Nanobody variants against plant GroES

The target is the GroES protein of vascular plants (Tracheophyta): MASIASRFTPLLDRVLVEKLVPPAKSVGGVLLPETQKHINAGTVVAVGQGVYNTDGEIVPNLCKVGDKVLLPDWGGVEIKLEDKSYEVFRDKSILAIMSDFE

The starting binder is a nanobody, numbered sequentially along its chain: DVQLVESGGGLVQPGGSLRLSCAASGFTFSDYYMGWFRQAPGKEREFIGAISNLGSKTYYAVSEKGRFTISRDNSKNTLYLQMNSLRPEDTAVYYCAAADPYKDGPYGPSEYDYWGQGTLVTVSS

The two are predicted to dock like this:
């Protein structure tokens, strides 16, 4: 099947995010304690081109395809595409781009 | 034109239950977050709760947690509020409202673009 990026083009400052599914168990199958609260995070799967500034130039979005991002608790348009759930956010509403931690 | 019409209000005894409905038309219901507010005489409009456009996320005022349940049926363009264990202080006009999902949060009435006319709930012996 064609990828979401080839079939869904966010406009302007919008980005399409696939939310991370939190693990139910730690490595090794033990249930995680309550202090391991789920963070609201996802992976950017498509981005718009950005918005025009007053000089007529495109200001690109900060998020890029593949980025791991921290999401706000409120907002985002929920959509369902081919039995998968995504959310559309404005680039400026994304709280952070997360680097891989090893 | 956009219309939100609440129904299901009425007189109920303390400890009772009511289910409010909000019928929506004139916009794409499944694109909007929906909220419930109430306003008692002489008070400001108070946030009760909200629900995301497909219903996967719900938000409740801390004071109402556990007694009220928000749901929606996008096939019927209808928002619901189930209210249980009603108290006299729940007496108010109840409003449904619709918000653009890109607003800054669920709590302020200014975050909502469209409003219903309200339905009166009276909790009294």
């Amino acid at each position: 099947m064609a990828s979401i990026a080839s079939r869904f083009t966010p406009l302007l400052d919008r980005v399409l995010v696939e939310k991370l599914v939190p693990p139910a168990k730690s490595v090794g199958g033990v249930l995680l304690p309550e202090t391991q609260k789920h963070i609201n995070a996802g992976t950017v799967v498509a981005v718009g081109q950005g918005v025009y500034n007053t000089d007529g130039e495109i200001v690109p979005n900060l998020c890029k395809v593949g980025d791991k991002v921290l999401l706000p608790d409120w907002g985002g348009v929920e959509i369902k595409l081919e039995d998968k759930s995504y959310e559309v956010f404005r680039d400026k509403s994304i709280l952070a781009i997360m680097s891989d931690f090893e | 034109d956009v219309q939100l019409v609440e129904s299901g209000g009425g007189l109920v005894q303390p400890g009772g239950s009511l289910r409010l409905s909000c019928a929506a038309s004139g916009f794409t219901f499944s694109d909007y977050y929906m909220g419930w507010f109430r306003q008692a005489p002489g008070k400001e409009r108070e946030f009760i709760g909200a629900i995301s456009n497909l219903g996967s996320k719900t938000y409740y005022a801390v004071s109402e947690k556990g007694r009220f349940t928000i749901s929606r049926d996008n096939s019927k363009n209808t928002l619901y509020l189930q209210m249980n264990s009603l108290r006299p202080e729940d007496t108010a006009v109840y409003y449904c409202a619709a918000a653009d999902p890109y607003k800054d949060g669920p709590y302020g009435p200014s975050e909502y673009d469209y409003w219903g006319q309200g339905t009166l709930v009276t909790v009294s012996s």

All structures and outcomes here are computed predictions, untested by experiment.

1. Binder Leu54 in CDR2 lies against target Glu78 and Ile79, its backbone hydrogen-bonded to Glu78, while binder Tyr102 in CDR3 rests on target Val77, Phe89 and Arg90. What is the effect of changing Leu54 to Val and Tyr102 to Phe? Unfavourable: predicted binding suffers, and the start remains the running best. No reliable pose emerges, so contacts cannot show which change is responsible.

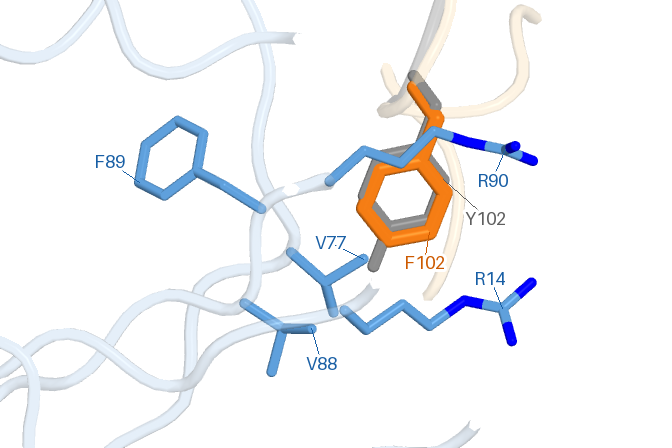
Tyr102 to Phe, with the old side chain gray, the new one orange, and target residues including Val77, Phe89 and Arg90 blue. Each close-up shows one of several predicted models, with close polar atoms joined by dashes; the text follows the consensus of the predictions, so the two can differ.

2. Binder Pro106 in CDR3 touches target Trp74. Is Pro106 to Arg, paired with the same Tyr102 to Phe, a help, a hindrance or neither? A help to predicted binding, and both changes carry forward. Phe102 adds target Val88 to its contacts. Arg106 only grazes Trp74, while binder Tyr107 settles against it and binder Lys103 loses its backbone hydrogen bond to it. Dropping the hydroxyl may suit the largely nonpolar patch around Phe102, though neither change is isolated.

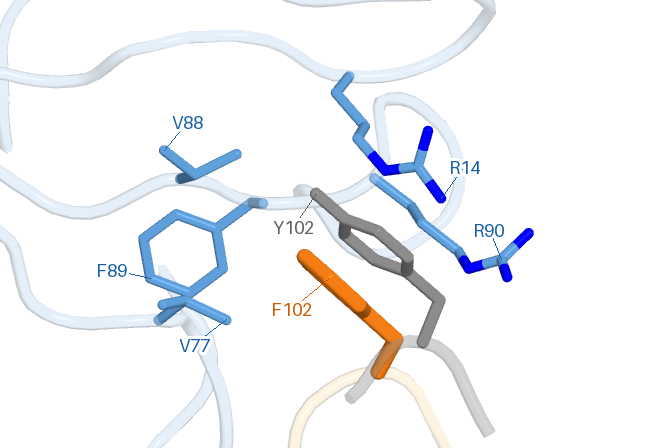
Tyr102 to Phe beside target Val77, Val88, Phe89 and Arg90.

3. Binder Asn53 hydrogen-bonds to the backbone of target Glu78; binder Tyr107 leans on target Trp74, which binder Tyr112 brushes. Does a variant with Asn53 to Ser, Tyr107 to Val and Tyr112 to Phe outperform the running best? No, it is predicted to fall far short. It cannot be placed with confidence, perhaps because shorter side chains weaken two contact points at once.

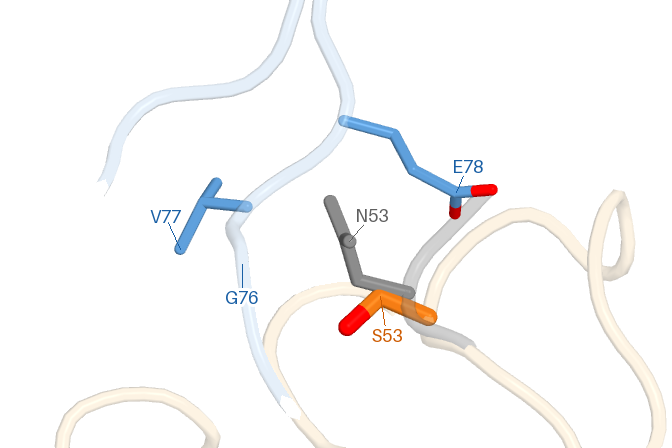
Asn53 to Ser beside target Gly76, Val77 and Glu78.

4. Binder Tyr33 in CDR1 sits against target Trp74 and Gly75 and hydrogen-bonds to the backbone of Gly75 and Gly76; binder Tyr112 is peripheral. How do Tyr33 to Ile and Tyr112 to Asn affect binding? Very unfavourably: modelled binding drops sharply, with no dependable pose. Isoleucine has neither the ring nor the hydroxyl, a plausible cause, although Asn112 may contribute.

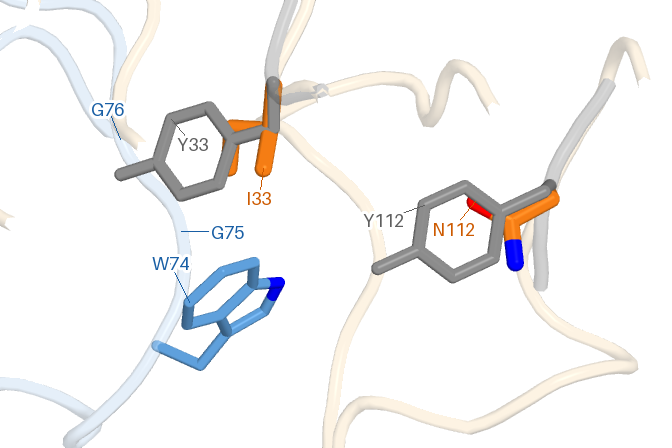
Tyr33 to Ile and Tyr112 to Asn with target Trp74, Gly75 and Gly76.

5. Binder Asn53 holds the backbone of target Glu78, and binder Phe102 covers the patch around target Phe89. What is the verdict on Asn53 to Tyr with Phe102 to Trp? A major hindrance to predicted binding. No convincing complex forms, and either larger ring might crowd the interface.

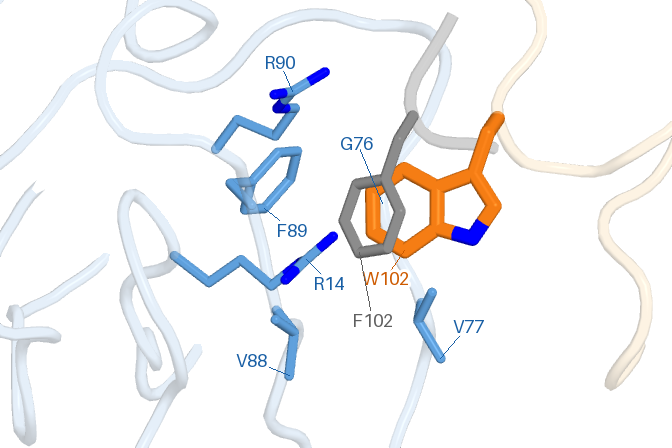
Phe102 to Trp near target Val77, Val88, Phe89 and Arg90.

6. Binder Tyr33 bonds to the target's glycine backbone, Pro101 touches target Val77, and Arg106 skims target Trp74. Do Tyr33 to Phe, Pro101 to Ser and Arg106 to Leu beat the running best? No, the variant underperforms badly in prediction. Its pose is uncertain; losing the tyrosine hydroxyl and the proline's rigidity could both matter.

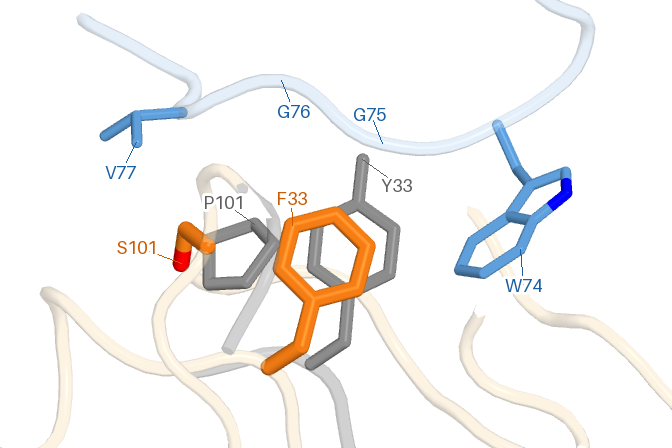
Tyr33 to Phe and Pro101 to Ser along target Trp74, Gly75, Gly76 and Val77.

7. Binder Phe29 in CDR1 has no lasting contact with the target. How would you characterise Phe29 to Leu? Neutral: predicted binding is essentially unaltered, and the change is not kept. Leucine makes no steady contact either, which probably explains the indifference.

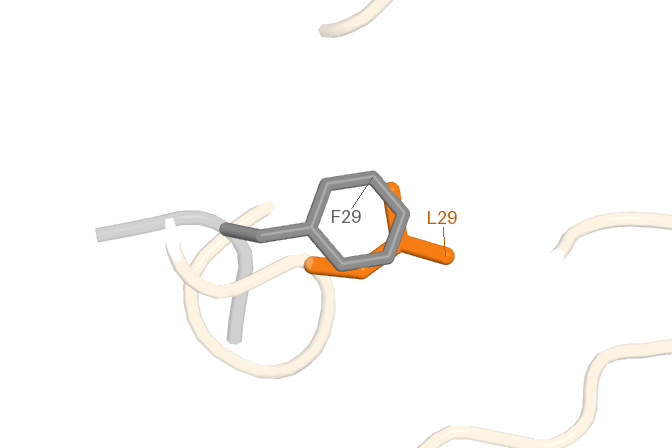
Phe29 to Leu, with no target residue near enough to draw.

8. Binder Asn53 meets target Glu78, and binder Tyr107 meets target Trp74. Do Asn53 to Leu and Tyr107 to Arg help, hinder or do neither? They greatly hinder computed binding, leaving no trustworthy pose. Leucine's side chain cannot replace asparagine's hydrogen bond. Serine, tyrosine and leucine have all fared poorly here, suggesting a need for the small amide, but each came with other changes.

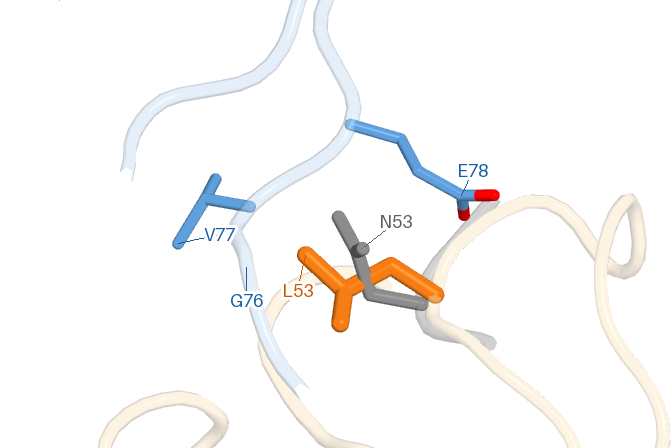
Asn53 to Leu beside target Gly76, Val77 and Glu78.

9. Binder Ser56 in CDR2 hydrogen-bonds to target Glu78. Does Ser56 to Lys outperform the running best? No, predicted performance is on par, so serine stays. Lysine lies along Glu78 and hydrogen-bonds to target Ser85, while binder Tyr107 leaves target Trp74. The gains and losses seem to cancel.

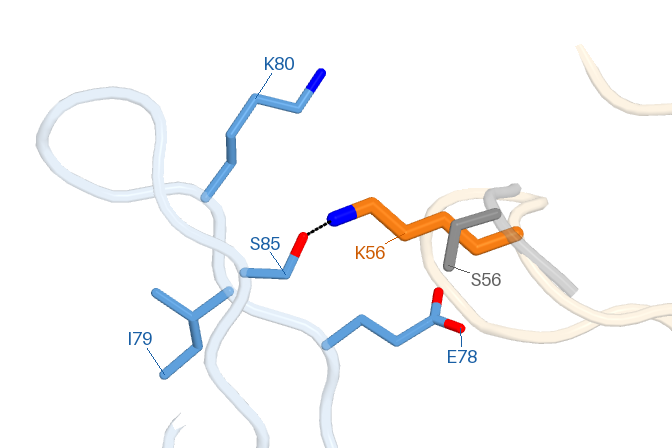
Ser56 to Lys near target Glu78, Ile79, Lys80 and Ser85.

10. Binder Ala99 in CDR3 makes no steady target contact. What effect does Ala99 to Ile have? A favourable one: predicted binding improves, giving a new running best. Isoleucine reaches target Trp74, probably filling nonpolar space beside the indole ring. Binder Lys103 regains its backbone bond to Trp74 and binder Arg106 forms a salt bridge with target Asp73, although binder Tyr107 loses its Trp74 contact.

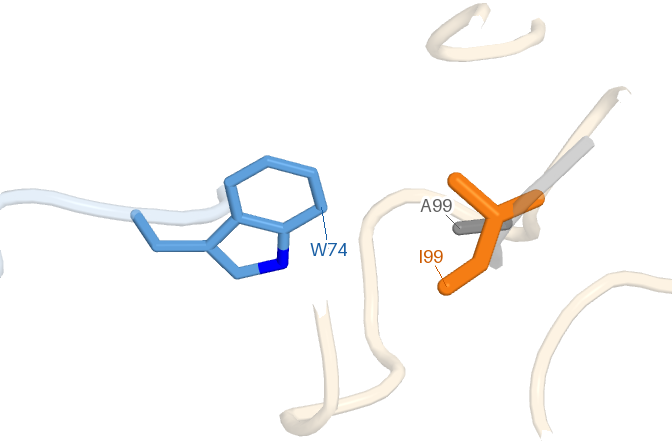
Ala99 to Ile beside target Trp74.

11. Binder Phe102 contacts target Val77, Val88, Phe89 and Arg90. Is Phe102 to Val a help, a hindrance or neither? A hindrance to modelled binding. Valine just reaches Arg90 and appears too short to cover the patch. Binder Asn53 also loses contact with Val77, and binder Pro101 loses its backbone hydrogen bond with target Gly76.

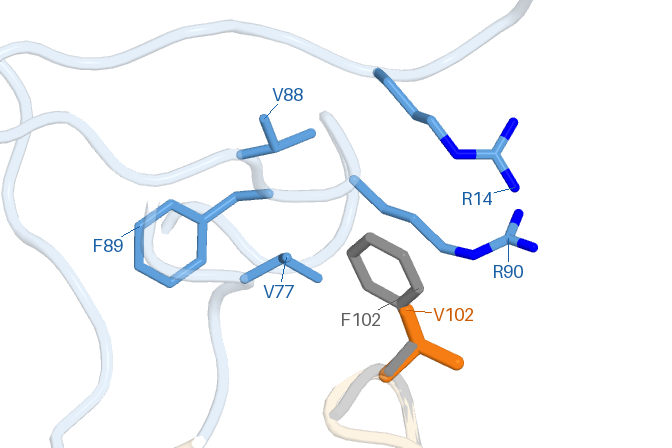
Phe102 to Val near target Val77, Val88, Phe89 and Arg90.

12. Binder Ser56 bonds to target Glu78, while binder Arg106 pairs with target Asp73 and rests on Trp74. Do Ser56 to Asp and Arg106 to Glu improve on the running best? No, the variant is predicted to underperform. Asp56 puts negative charge beside Glu78, and Glu106 has no steady contact. The backbone bonds from binder Pro101 and Lys103 disappear, though Tyr107 returns to target Trp74. Both new acids probably meet repulsion from the target's own.

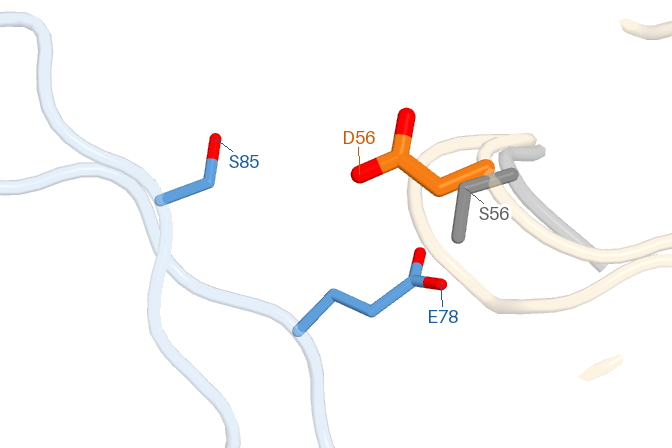
Ser56 to Asp near target Glu78 and Ser85.

13. Binder Tyr59 lies on target Asp73 and Trp74 and bonds to the Asp73 backbone; binder Ile99 touches Trp74, and Phe102 covers the target's Phe89 patch. What follows from Tyr59 to Lys, Ile99 to Phe and Phe102 to Gln? Predicted binding suffers, and the pose shifts. Lys59 keeps only Trp74, Phe99 has no stable contact, and Gln102 touches target Val77 and bonds through its backbone to target Arg90. Reduced nonpolar packing is a likely cause, but no single change can be blamed.

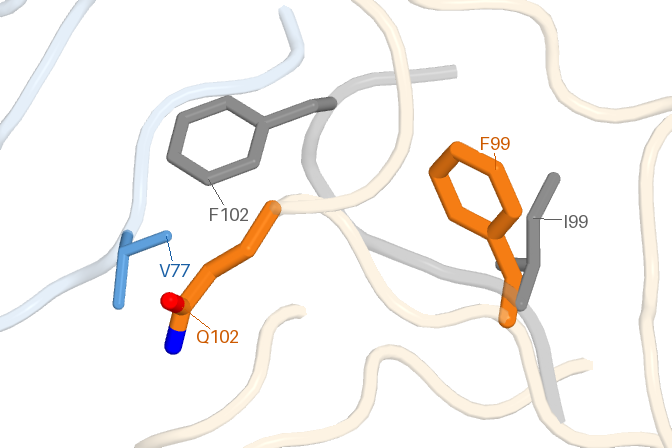
Phe102 to Gln and Ile99 to Phe with target Val77, the old binder superimposed on the new pose.

14. Binder Asp104 grazes target Trp74, and binder Arg106 engages both Trp74 and target Asp73. What is your verdict on Asp104 to Gly with Arg106 to Tyr? A hindrance to expected binding. Tyr106 still touches Trp74 but cannot form the salt bridge, Gly104 makes no steady contact, and binder Lys57 sits near the like charge of target Lys19. The missing ion pair or a more flexible loop could explain the decline.

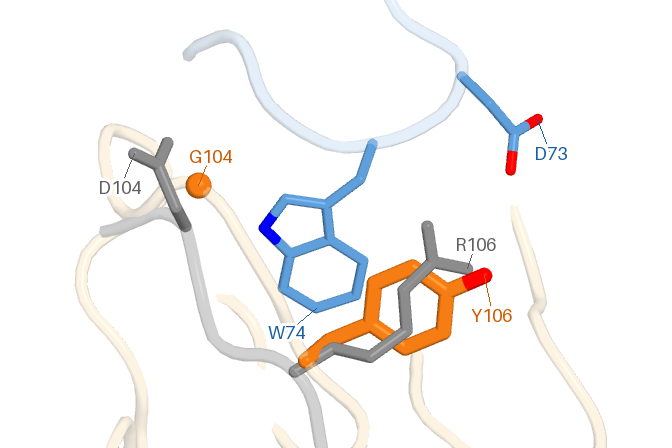
Arg106 to Tyr and Asp104 to Gly beside target Asp73 and Trp74.

15. Binder Lys57 forms a salt bridge with target Glu87 and bonds to the backbone of target Gly75; Ser56 and Phe102 hold target Glu78 and the Phe89 patch, respectively. Do Ser56 to Lys, Lys57 to His and Phe102 to Trp outperform the running best? No, predicted binding is far worse, with no credible pose. Lys56 alone was tolerated, so suspicion falls on losing the charge at 57 or on the bulky tryptophan, also present in trial 5.

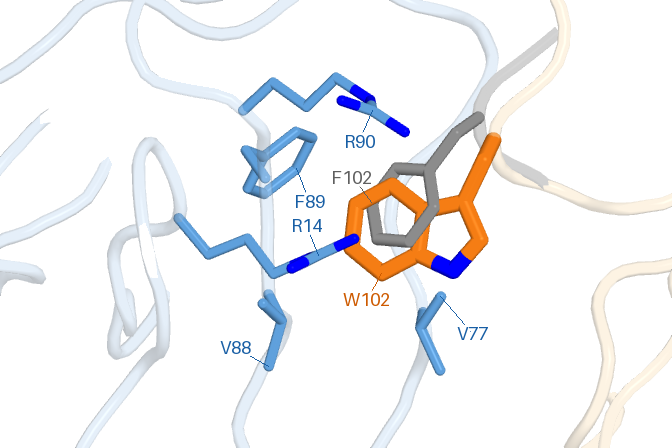
Phe102 to Trp beside target Arg14, Val77, Val88, Phe89 and Arg90.

16. Binder Asp31 and Gly108 have no steady target contacts, and Asp104 only brushes target Trp74. How would you characterise Asp31 to Gly, Asp104 to Lys and Gly108 to Ser together? Favourable: predicted binding improves, and all three carry forward. Lys104 lightly touches target Trp74 and Ser93, the other two remain unengaged, and binder Lys57 lies near target Lys19. These contacts do not explain the gain, though removing two acids might suit a site bearing several of its own.

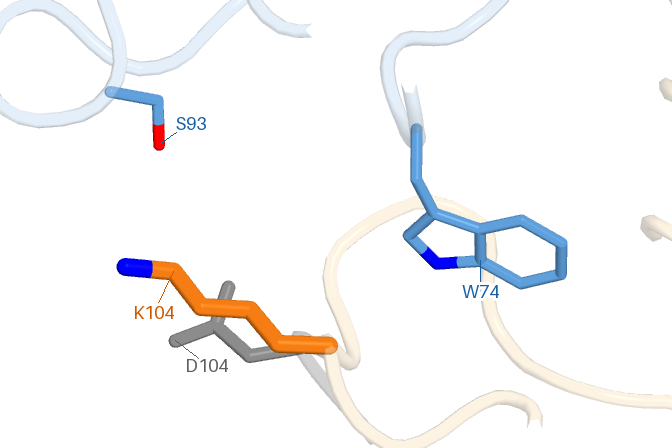
Asp104 to Lys near target Trp74 and Ser93.

17. Binder Phe102 rests on target Val77, Val88, Phe89 and Arg90, while binder Tyr112 skims target Trp74. Do Phe102 to Tyr and Tyr112 to Phe help, hinder or do neither? They hinder predicted binding. Tyr102 loses Val88 and Phe112 has no steady contact, although binder Lys57 is no longer close to target Lys19. Like trial 2, this suggests that position 102 is better without a hydroxyl, but neither trial isolates it.

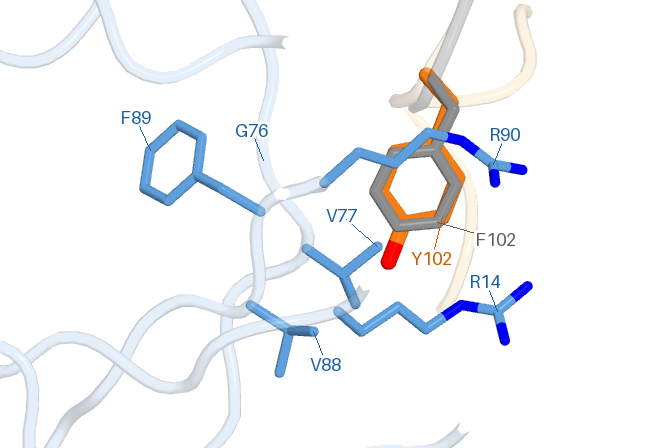
Phe102 to Tyr beside target Val77, Val88, Phe89 and Arg90.

18. Binder Tyr33 lies across target Trp74, Gly75 and Gly76, bonding to the glycines' backbone. Does Tyr33 to Ser outperform the running best? No, it is predicted to underperform severely. Serine retains only the Trp74 contact. Binder Asn53, Lys57 and Ile99 also lose their holds on target Val77, Gly75 and Trp74, respectively, suggesting that tyrosine's ring and hydroxyl seat the surrounding interface.

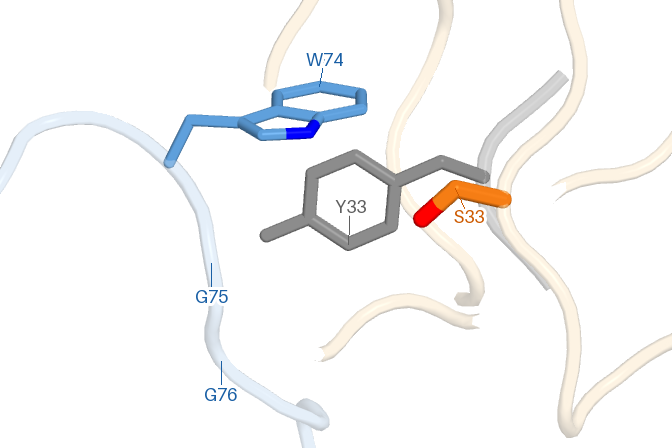
Tyr33 to Ser beside target Trp74, Gly75 and Gly76.

19. Binder Ser52 in CDR2 hydrogen-bonds to target Glu78. What is the effect of Ser52 to Tyr? Strongly unfavourable: predicted binding suffers greatly. Tyrosine bonds to the backbone of target Asp73 and Gly75 and touches Trp74 and Glu78. However, the serine's bond is gone, and binder Tyr33, Asn53 and Lys57 lose contacts with target Gly76, Val77 and Gly75, respectively. The large ring probably wins its contacts by displacing its neighbours.

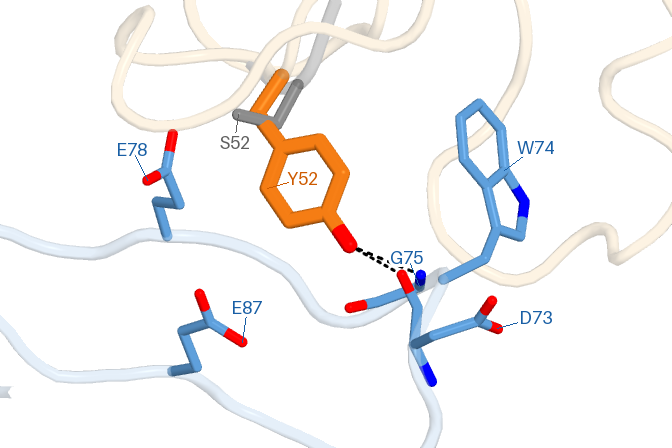
Ser52 to Tyr among target Asp73, Trp74, Gly75, Glu78 and Glu87.

The overall best is the design from trial 16, carrying Asp31 to Gly, Ala99 to Ile, Tyr102 to Phe, Asp104 to Lys, Pro106 to Arg and Gly108 to Ser. It is predicted to bind far better than the start, with moderate confidence in its interface.

Its sequence is: DVQLVESGGGLVQPGGSLRLSCAASGFTFSGYYMGWFRQAPGKEREFIGAISNLGSKTYYAVSEKGRFTISRDNSKNTLYLQMNSLRPEDTAVYYCAAIDPFKKGRYSPSEYDYWGQGTLVTVSS

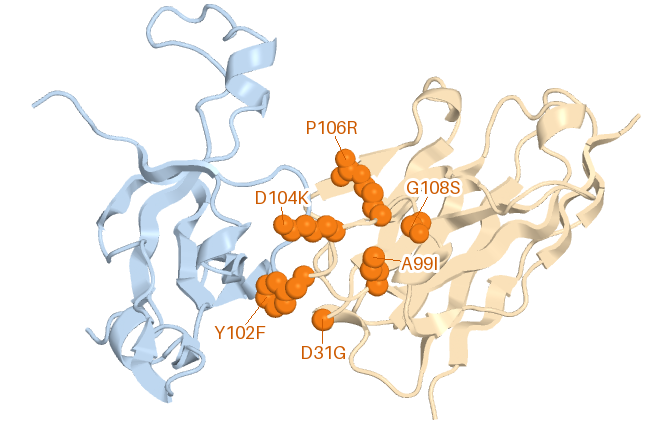
The final complex, with the target pale blue, the binder pale orange, and side chains that differ from the start as orange spheres.

The predictions favour a binder that surrounds target Trp74 with nonpolar surface and hydrogen-bonds to the neighbouring backbone. Binder Tyr33 and Tyr59 do both, supported by Ala50, an aliphatic Ile99, and backbone bonds from Pro101 and Lys103. Phenylalanine appears best at binder position 102, against target Val77, Val88, Phe89 and Arg90. Around target Glu78, the favoured binder has small polar residues at 52 and 53, leucine at 54, and serine or lysine at 56. Positive side chains at binder positions 57 and 106 pair with target Glu87 and Asp73.

The clearest predicted penalties come from shrinking binder Tyr33 or Phe102 and from putting a large ring at 52. Combined changes also argue, less directly, against replacing binder Asn53, using tryptophan at 102, or placing acids at 56 and 106.